User: The target is a putative DNA binding protein from Streptococcus: MYQVIKMYGDWEPWWFLDGWTDDIVAQKRFATFESAASYYEKEWQKGCRHYSCYDSHQDFLAAFWNQEDERWCEECNEYLQQYHSLLLLKDGKPLPRQWHRKSLIKKNSQTPPKSCQMKD

The starting binder is a nanobody: EVQLVESGGGLVQPGGSLTLSCAASGFTISSYQMAWYRQAPGKKRELVAYIASTGRAEYMKSVKGRFTISRDNAKNSVYLQMNSLRAEDTAVYYCAAIRRRYREYYWGQGTLVTVSS

A model of the two together, with the target as the first chain:
Amino acid sequence: MYQVIKMYGDWEPWWFLDGWTDDIVAQKRFATFESAASYYEKEWQKGCRHYSCYDSHQDFLAAFWNQEDERWCEECNEYLQQYHSLLLLKDGKPLPRQWHRKSLIKKNSQTPPKSCQMKD
Amino acid sequence: EVQLVESGGGLVQPGGSLTLSCAASGFTISSYQMAWYRQAPGKKRELVAYIASTGRAEYMKSVKGRFTISRDNAKNSVYLQMNSLRAEDTAVYYCAAIRRRYREYYWGQGTLVTVSS
Repeated sequence: MYQVIKMYGDWEPWWFLDGWTDDIVAQKRFATFESAASYYEKEWQKGCRHYSCYDSHQDFLAAFWNQEDERWCEECNEYLQQYHSLLLLKDGKPLPRQWHRKSLIKKNSQTPPKSCQMKD
Repeated sequence: EVQLVESGGGLVQPGGSLTLSCAASGFTISSYQMAWYRQAPGKKRELVAYIASTGRAEYMKSVKGRFTISRDNAKNSVYLQMNSLRAEDTAVYYCAAIRRRYREYYWGQGTLVTVSS
């Protein structure tokens, strides 16, 4: 069972901090990797167009954000950067190395991104 | 009084190693997720390494394979072993204790690491 998950919260998706599932805002389940990866790619391209900053890894974990999107953290006494994240998981876990796609590697933390396209 | 005290920072040449320590007092770390952050001049604070209460560790991409976070709940301490240091690792390093669902975020005062030839 494959899941494509969207999160919104204080950290990028690859940390998997205790309680990370509390940040899930949407998810879809797929029977096959191919259908999950196709859906992930569509959402990934939307993220690259919609947000000015991103950090995307080859293991189907990506964070998208705008620098001005911050929340007040009462317990920290500071503003925290908010991240919109996209994940493809198999049975709740990151994909093993043989499934990784190098074309997903992209990073832009400071300038508006160009149009994002996966290259096969 | 809750306190996190970092130590072990200093000046080191590229390719060198340092071990950072973080001693907690006023609370026990056993139920906390522990982390190391760093902040270079003019940059935002960034999460470097994380260790869950269970011992599961995660790292930022640029330090994975070079840095190792560990915890010793009996000594109420957390460590960051930093190997193969690079100039870009220069920063003030902060220890943090986090229980997000209880809205607890504690920070140390930081220890400076300078990697320079």

How does it sit?

Expert: Every structure here, and every gain or loss in binding, is computed rather than measured. Numbering is sequential along each chain, not by an antibody scheme.

CDR1, CDR2 and nearby framework residues meet the target's Trp15, Phe16, Leu17 and Asp18. CDR3 lies against target Trp11, Glu75 and Cys76, while its Arg100 and Arg101 form salt bridges with target Asp23 and Asp22, respectively.

User: In CDR2, Ser53 grazes target Asp18, Glu58 rests on target Trp15, and Tyr59 brushes that tryptophan. What would you expect Ser53→Lys, Glu58→Arg and Tyr59→Thr to do to binding?

Expert: Probably weaken it. The mutant has no reliable predicted placement, so contacts can't explain the loss, and no single swap can be blamed.

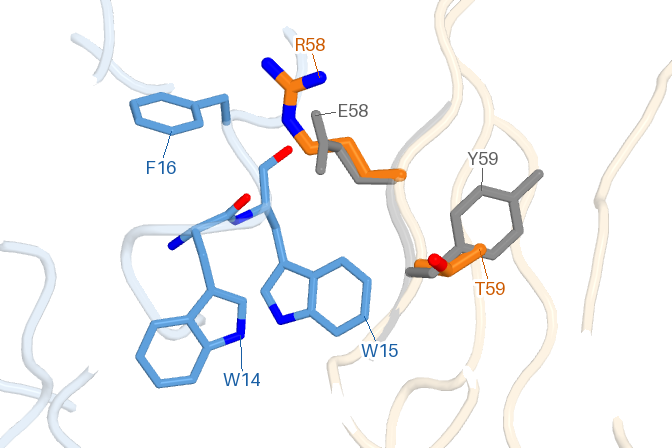
Glu58→Arg and Tyr59→Thr are overlaid on the parent's pose near target Trp14, Trp15 and Phe16, with old side chains gray, new ones orange and target residues blue. Each close-up shows one of several predicted models, with close polar atoms joined by dashes; a bond that most other predictions lack is treated as absent in the text.

User: CDR3's Tyr105 lies against target Trp11, Glu75 and Cys76. Does binding survive Tyr105→Pro intact?

Expert: No, it is predicted to weaken, and the pose becomes uncertain. Proline removes the aromatic ring and constrains the backbone, either of which could hurt.

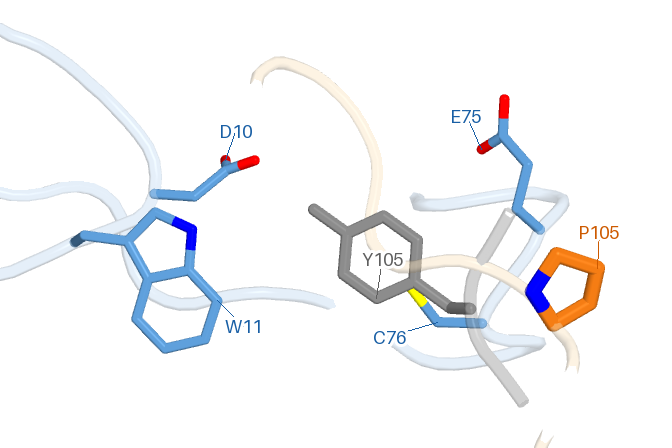
Tyr105→Pro is shown with target Trp11, Glu75 and Cys76.

User: CDR2's Tyr50 touches target Trp15 and Leu17 and hydrogen-bonds to Asp18, while binder Arg101 pairs with target Asp22. Is binding lost with Tyr50→Arg and Arg101→His, plus Tyr105→Phe?

Expert: Yes, predicted binding declines, with no clear docking arrangement. Losing Tyr50's ring or Arg101's salt bridge might be responsible, but this mutant can't separate the effects.

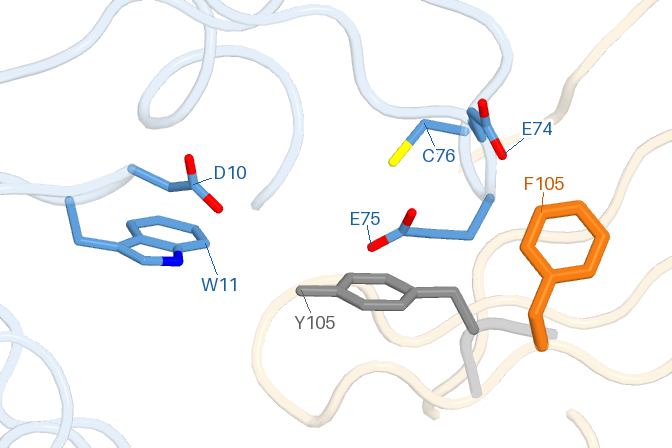
Tyr105→Phe appears beside target Trp11, Glu75 and Cys76.

User: What would Ser53→His alone do, where the serine skims target Asp18?

Expert: It is expected to weaken binding. No dependable pose emerges, so a poor fit for the rigid ring is only a guess.

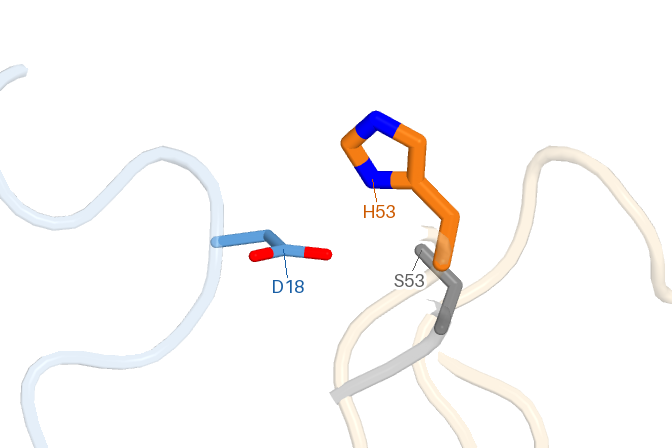
Ser53→His is shown beside target Asp18.

User: Neighbouring Ala52 also just reaches target Asp18. Does binding survive Ala52→His?

Expert: Modelled binding weakens, and the nanobody's position is unresolved. Histidine may be too large for the space alanine occupies.

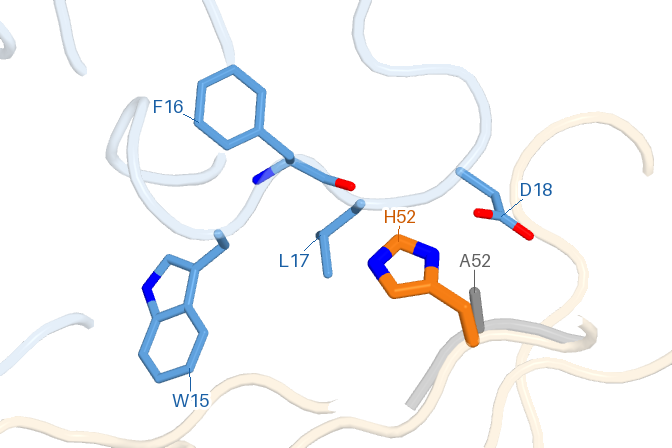
Ala52→His appears with target Trp15 through Asp18.

User: Is binding lost with Tyr105→Phe alone, at the contact with target Trp11, Glu75 and Cys76?

Expert: No, a gain is predicted, and this becomes the parent sequence. Phe105 keeps target Glu75 and Cys76 but leaves Trp11. Binder Trp107 gains a hydrogen bond to the Cys76 backbone, while binder Arg103 eases off Glu75. Dropping the hydroxyl may let the ring and its neighbours settle better. The earlier triple mutant containing this swap therefore probably suffers from its other changes.

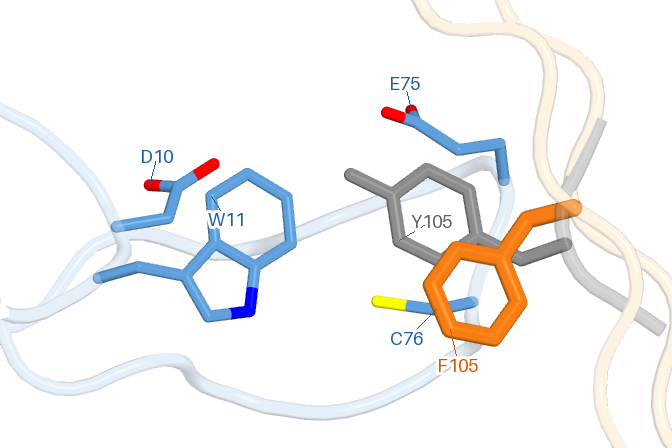
Tyr105→Phe is shown among target Asp10, Trp11, Glu75 and Cys76.

User: Binder Tyr59 has only glancing contact with target Trp15. What would Tyr59→Leu do, if anything?

Expert: Probably nothing: computed binding is about the same, and the swap isn't kept. Leucine brushes Trp15 just as lightly, suggesting that this ring contributes little.

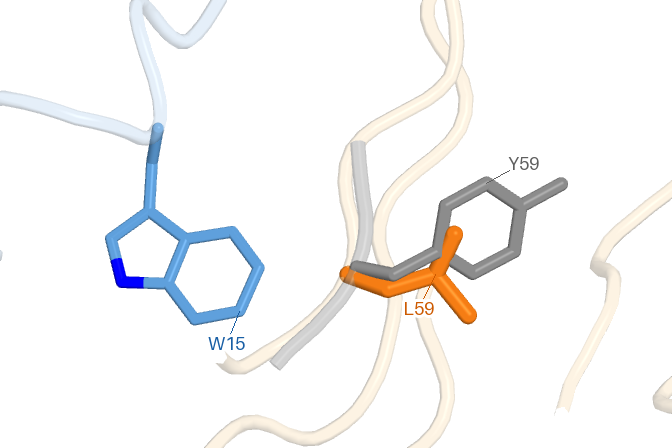
Tyr59→Leu appears near target Trp15.

User: Binder Tyr50, Glu58 and, marginally, Tyr59 meet target Trp15, with Tyr50 also reaching Leu17 and Asp18. Does binding survive Tyr50→Met, Glu58→Leu and Tyr59→Ile intact?

Expert: No, it is predicted to weaken greatly, leaving no trustworthy pose. Since position 59 tolerates leucine, suspicion falls more on the other two swaps. Methionine, for example, offers neither Tyr50's ring nor its hydroxyl.

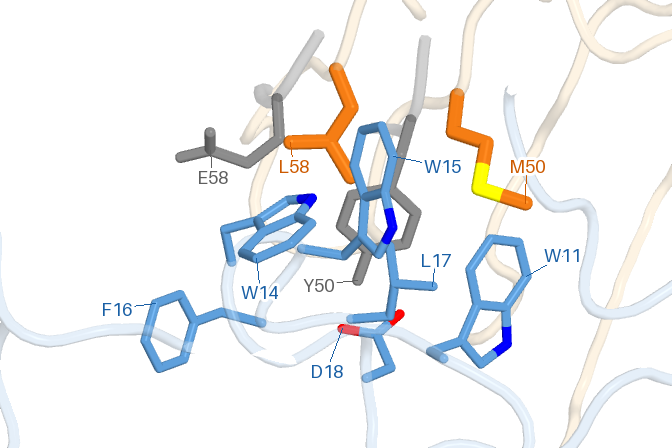
Tyr50→Met and Glu58→Leu are shown with target Trp15, Leu17 and Asp18.

User: CDR1's Gln33 leans on target Asp18 and hydrogen-bonds to its backbone. Is binding lost with Gln33→Ser?

Expert: No, predicted binding improves, and Ser33 joins the parent sequence. Serine bonds to the Asp18 side chain instead. Its short reach may place the hydroxyl well for that carboxylate, with less flexibility to give up.

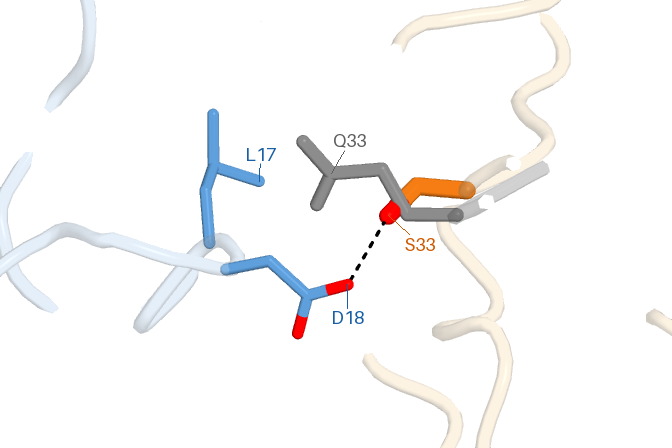
Gln33→Ser appears beside target Leu17 and Asp18.

User: What would you expect from Ala52→Thr, given alanine's faint contact with target Asp18?

Expert: Little change in predicted binding, so the parent sequence keeps alanine. Threonine does nestle against Asp18, but that added contact apparently brings no net benefit by itself.

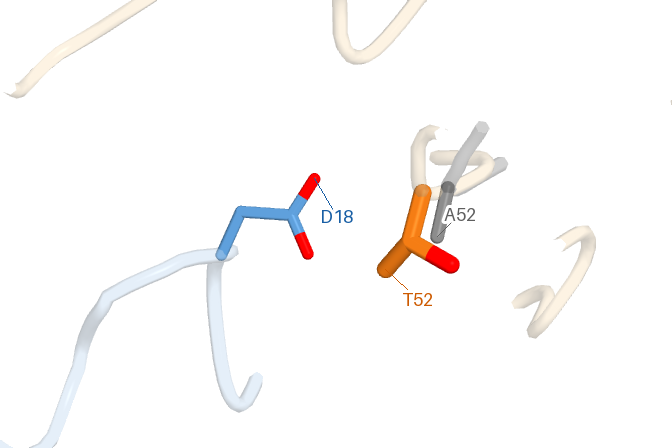
Ala52→Thr is shown with target Asp18.

User: Binder Ala52 and Ser53 graze target Asp18, and Thr54 has no consistent partner. Does binding survive Ala52→Thr, Ser53→Thr and Thr54→Glu together?

Expert: Yes, and it is predicted to improve, so all three enter the parent sequence. Thr52 rests against Asp18, and Thr53 hydrogen-bonds to it through the binder's backbone. Glu54 puts a negative charge near that aspartate, which is normally unfavorable. A better-seated loop may outweigh the repulsion, but no individual swap can take the credit.

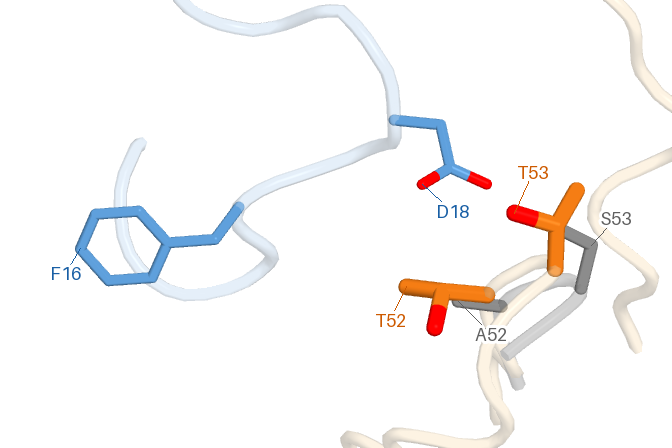
Ala52→Thr and Ser53→Thr appear near target Phe16 and Asp18.

User: With Thr52 now against target Asp18, is binding lost with Thr52→Ile?

Expert: Yes, computed binding declines. Isoleucine still touches Asp18, but binder Thr53 loses its backbone hydrogen bond. A larger side chain may displace the loop, which would fit alanine and threonine being tolerated while histidine is not.

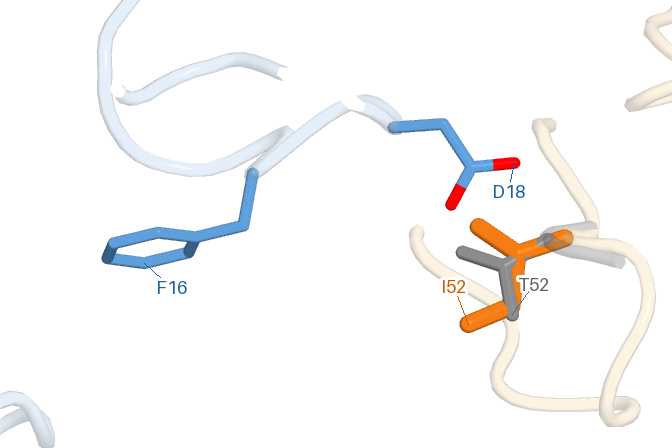
Thr52→Ile is shown with target Phe16 and Asp18.

User: CDR3's Arg103 now only skims target Glu75. What would Arg103→Leu do to binding?

Expert: Weaken it, according to the prediction, although leucine makes fuller contact with Glu75. The contacts don't explain this; perhaps a positive charge suits the acidic surroundings better than a hydrocarbon does.

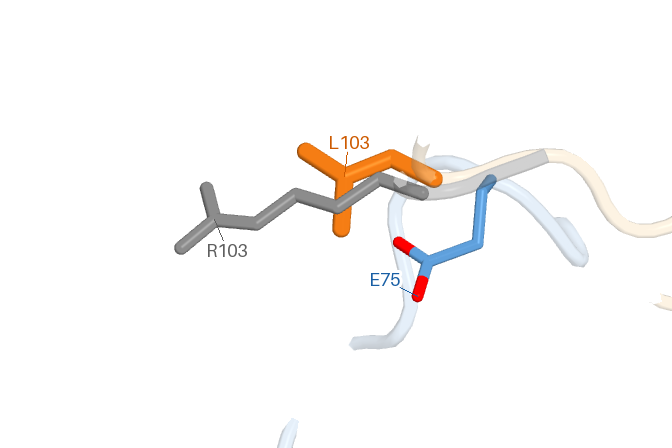
Arg103→Leu appears beside target Glu75.

User: Binder Tyr50 covers target Trp15 and Leu17 and bonds to Asp18's backbone. Binder Thr53 also bonds to Asp18, and Tyr59 brushes Trp15. Does binding survive Tyr50→Ile, Thr53→Arg and Tyr59→Ile intact?

Expert: No, modelled binding weakens. Ile50 keeps the hydrophobic contacts but loses the hydrogen bond, and Ile59 stays peripheral. Arg53 retains its backbone bond and adds packing and a salt bridge with Asp18. Binder Ile98 also gains contact with target Trp11, and Arg100 bonds to target Gly19's backbone. Losing Tyr50 may outweigh these additions, though that swap isn't isolated.

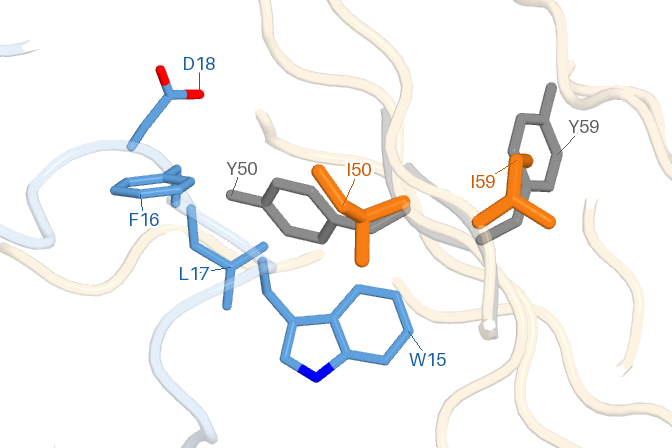
Tyr50→Ile and Tyr59→Ile are shown with target Trp15 through Asp18.

User: CDR2's Arg56 lies on target Phe16 and bonds to the backbone of Trp15 and Phe16. Binder Arg100 touches target Trp11 and Leu17 and pairs with Asp23, while Arg103 grazes target Glu75. Is binding lost with Arg56→Phe, Arg100→Asn and Arg103→Gln?

Expert: Yes, predicted binding falls sharply, and the mutant can't be placed with confidence. Removing three positive charges facing an acidic target is plausibly costly, as is losing their hydrogen bonds.

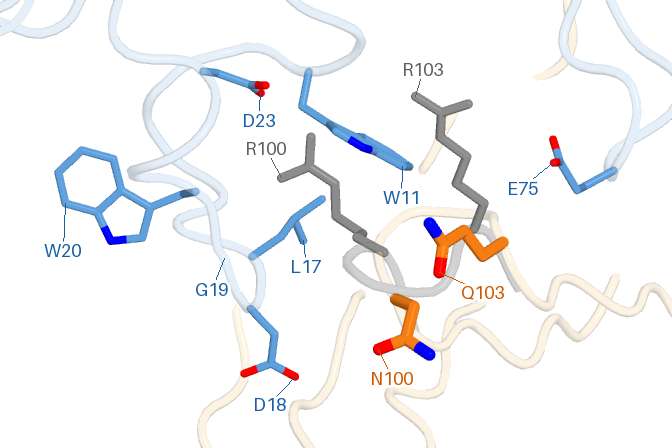
Arg100→Asn and Arg103→Gln appear with target Trp11, Leu17, Asp23 and Glu75.

User: What would you expect from Arg56→Phe alone, where arginine holds the backbone of target Trp15 and Phe16?

Expert: Much weaker predicted binding. Phenylalanine finds no lasting contact, and binder Arg100 slips off target Leu17. The likely reason is that the ring cannot donate hydrogen bonds to backbone carbonyls. This swap could account for the preceding mutant's large loss, although that doesn't clear the other two.

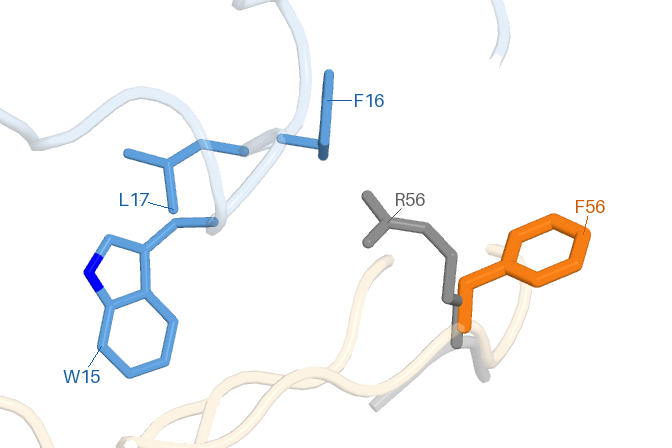
Arg56→Phe is shown near target Trp15, Phe16 and Leu17.

User: Which design comes out best overall?

Expert: The one carrying Gln33→Ser, Ala52→Thr, Ser53→Thr, Thr54→Glu and Tyr105→Phe: EVQLVESGGGLVQPGGSLTLSCAASGFTISSYSMAWYRQAPGKKRELVAYITTEGRAEYMKSVKGRFTISRDNAKNSVYLQMNSLRAEDTAVYYCAAIRRRYREFYWGQGTLVTVSS

It is predicted to bind far better than the starting design, with moderate confidence in the modelled interface.

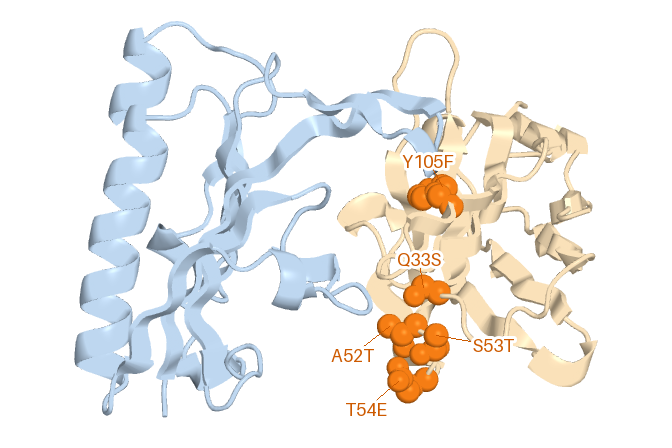
The final complex has the target in pale blue, the binder in pale orange and the changed side chains as orange spheres.

User: What does this target want from a binder?

Expert: The predictions favor a mix of packing and hydrogen bonds along target Trp15 to Asp18. The clearest case is binder Arg56, which bonds to the backbone there. Tyrosine at 50 also looks valuable, though it is only ever replaced alongside other swaps, and binder Leu47, Glu58 and Met60 help surround target Trp15. Around target Asp18, the favored set is small and hydroxyl-bearing: Ser33, plus Thr52 and Thr53 in combination with Glu54.

In CDR3, the predictions favor phenylalanine at 105 against target Glu75 and Cys76, supported by framework Trp107. They also favor keeping Arg103, while Arg100 spans target Trp11, Leu17 and Asp23. Framework Lys44 and Arg45 pair with target Glu70 and Glu78, and Tyr37 bonds to target Trp11, though no mutant probes these.

They disfavor bulky residues at 52, histidine at 53, proline at 105, and hydrophobic replacements for Arg56 or Arg103. Extra contacts alone don't ensure better predicted binding, especially when an existing hydrogen bond is given up.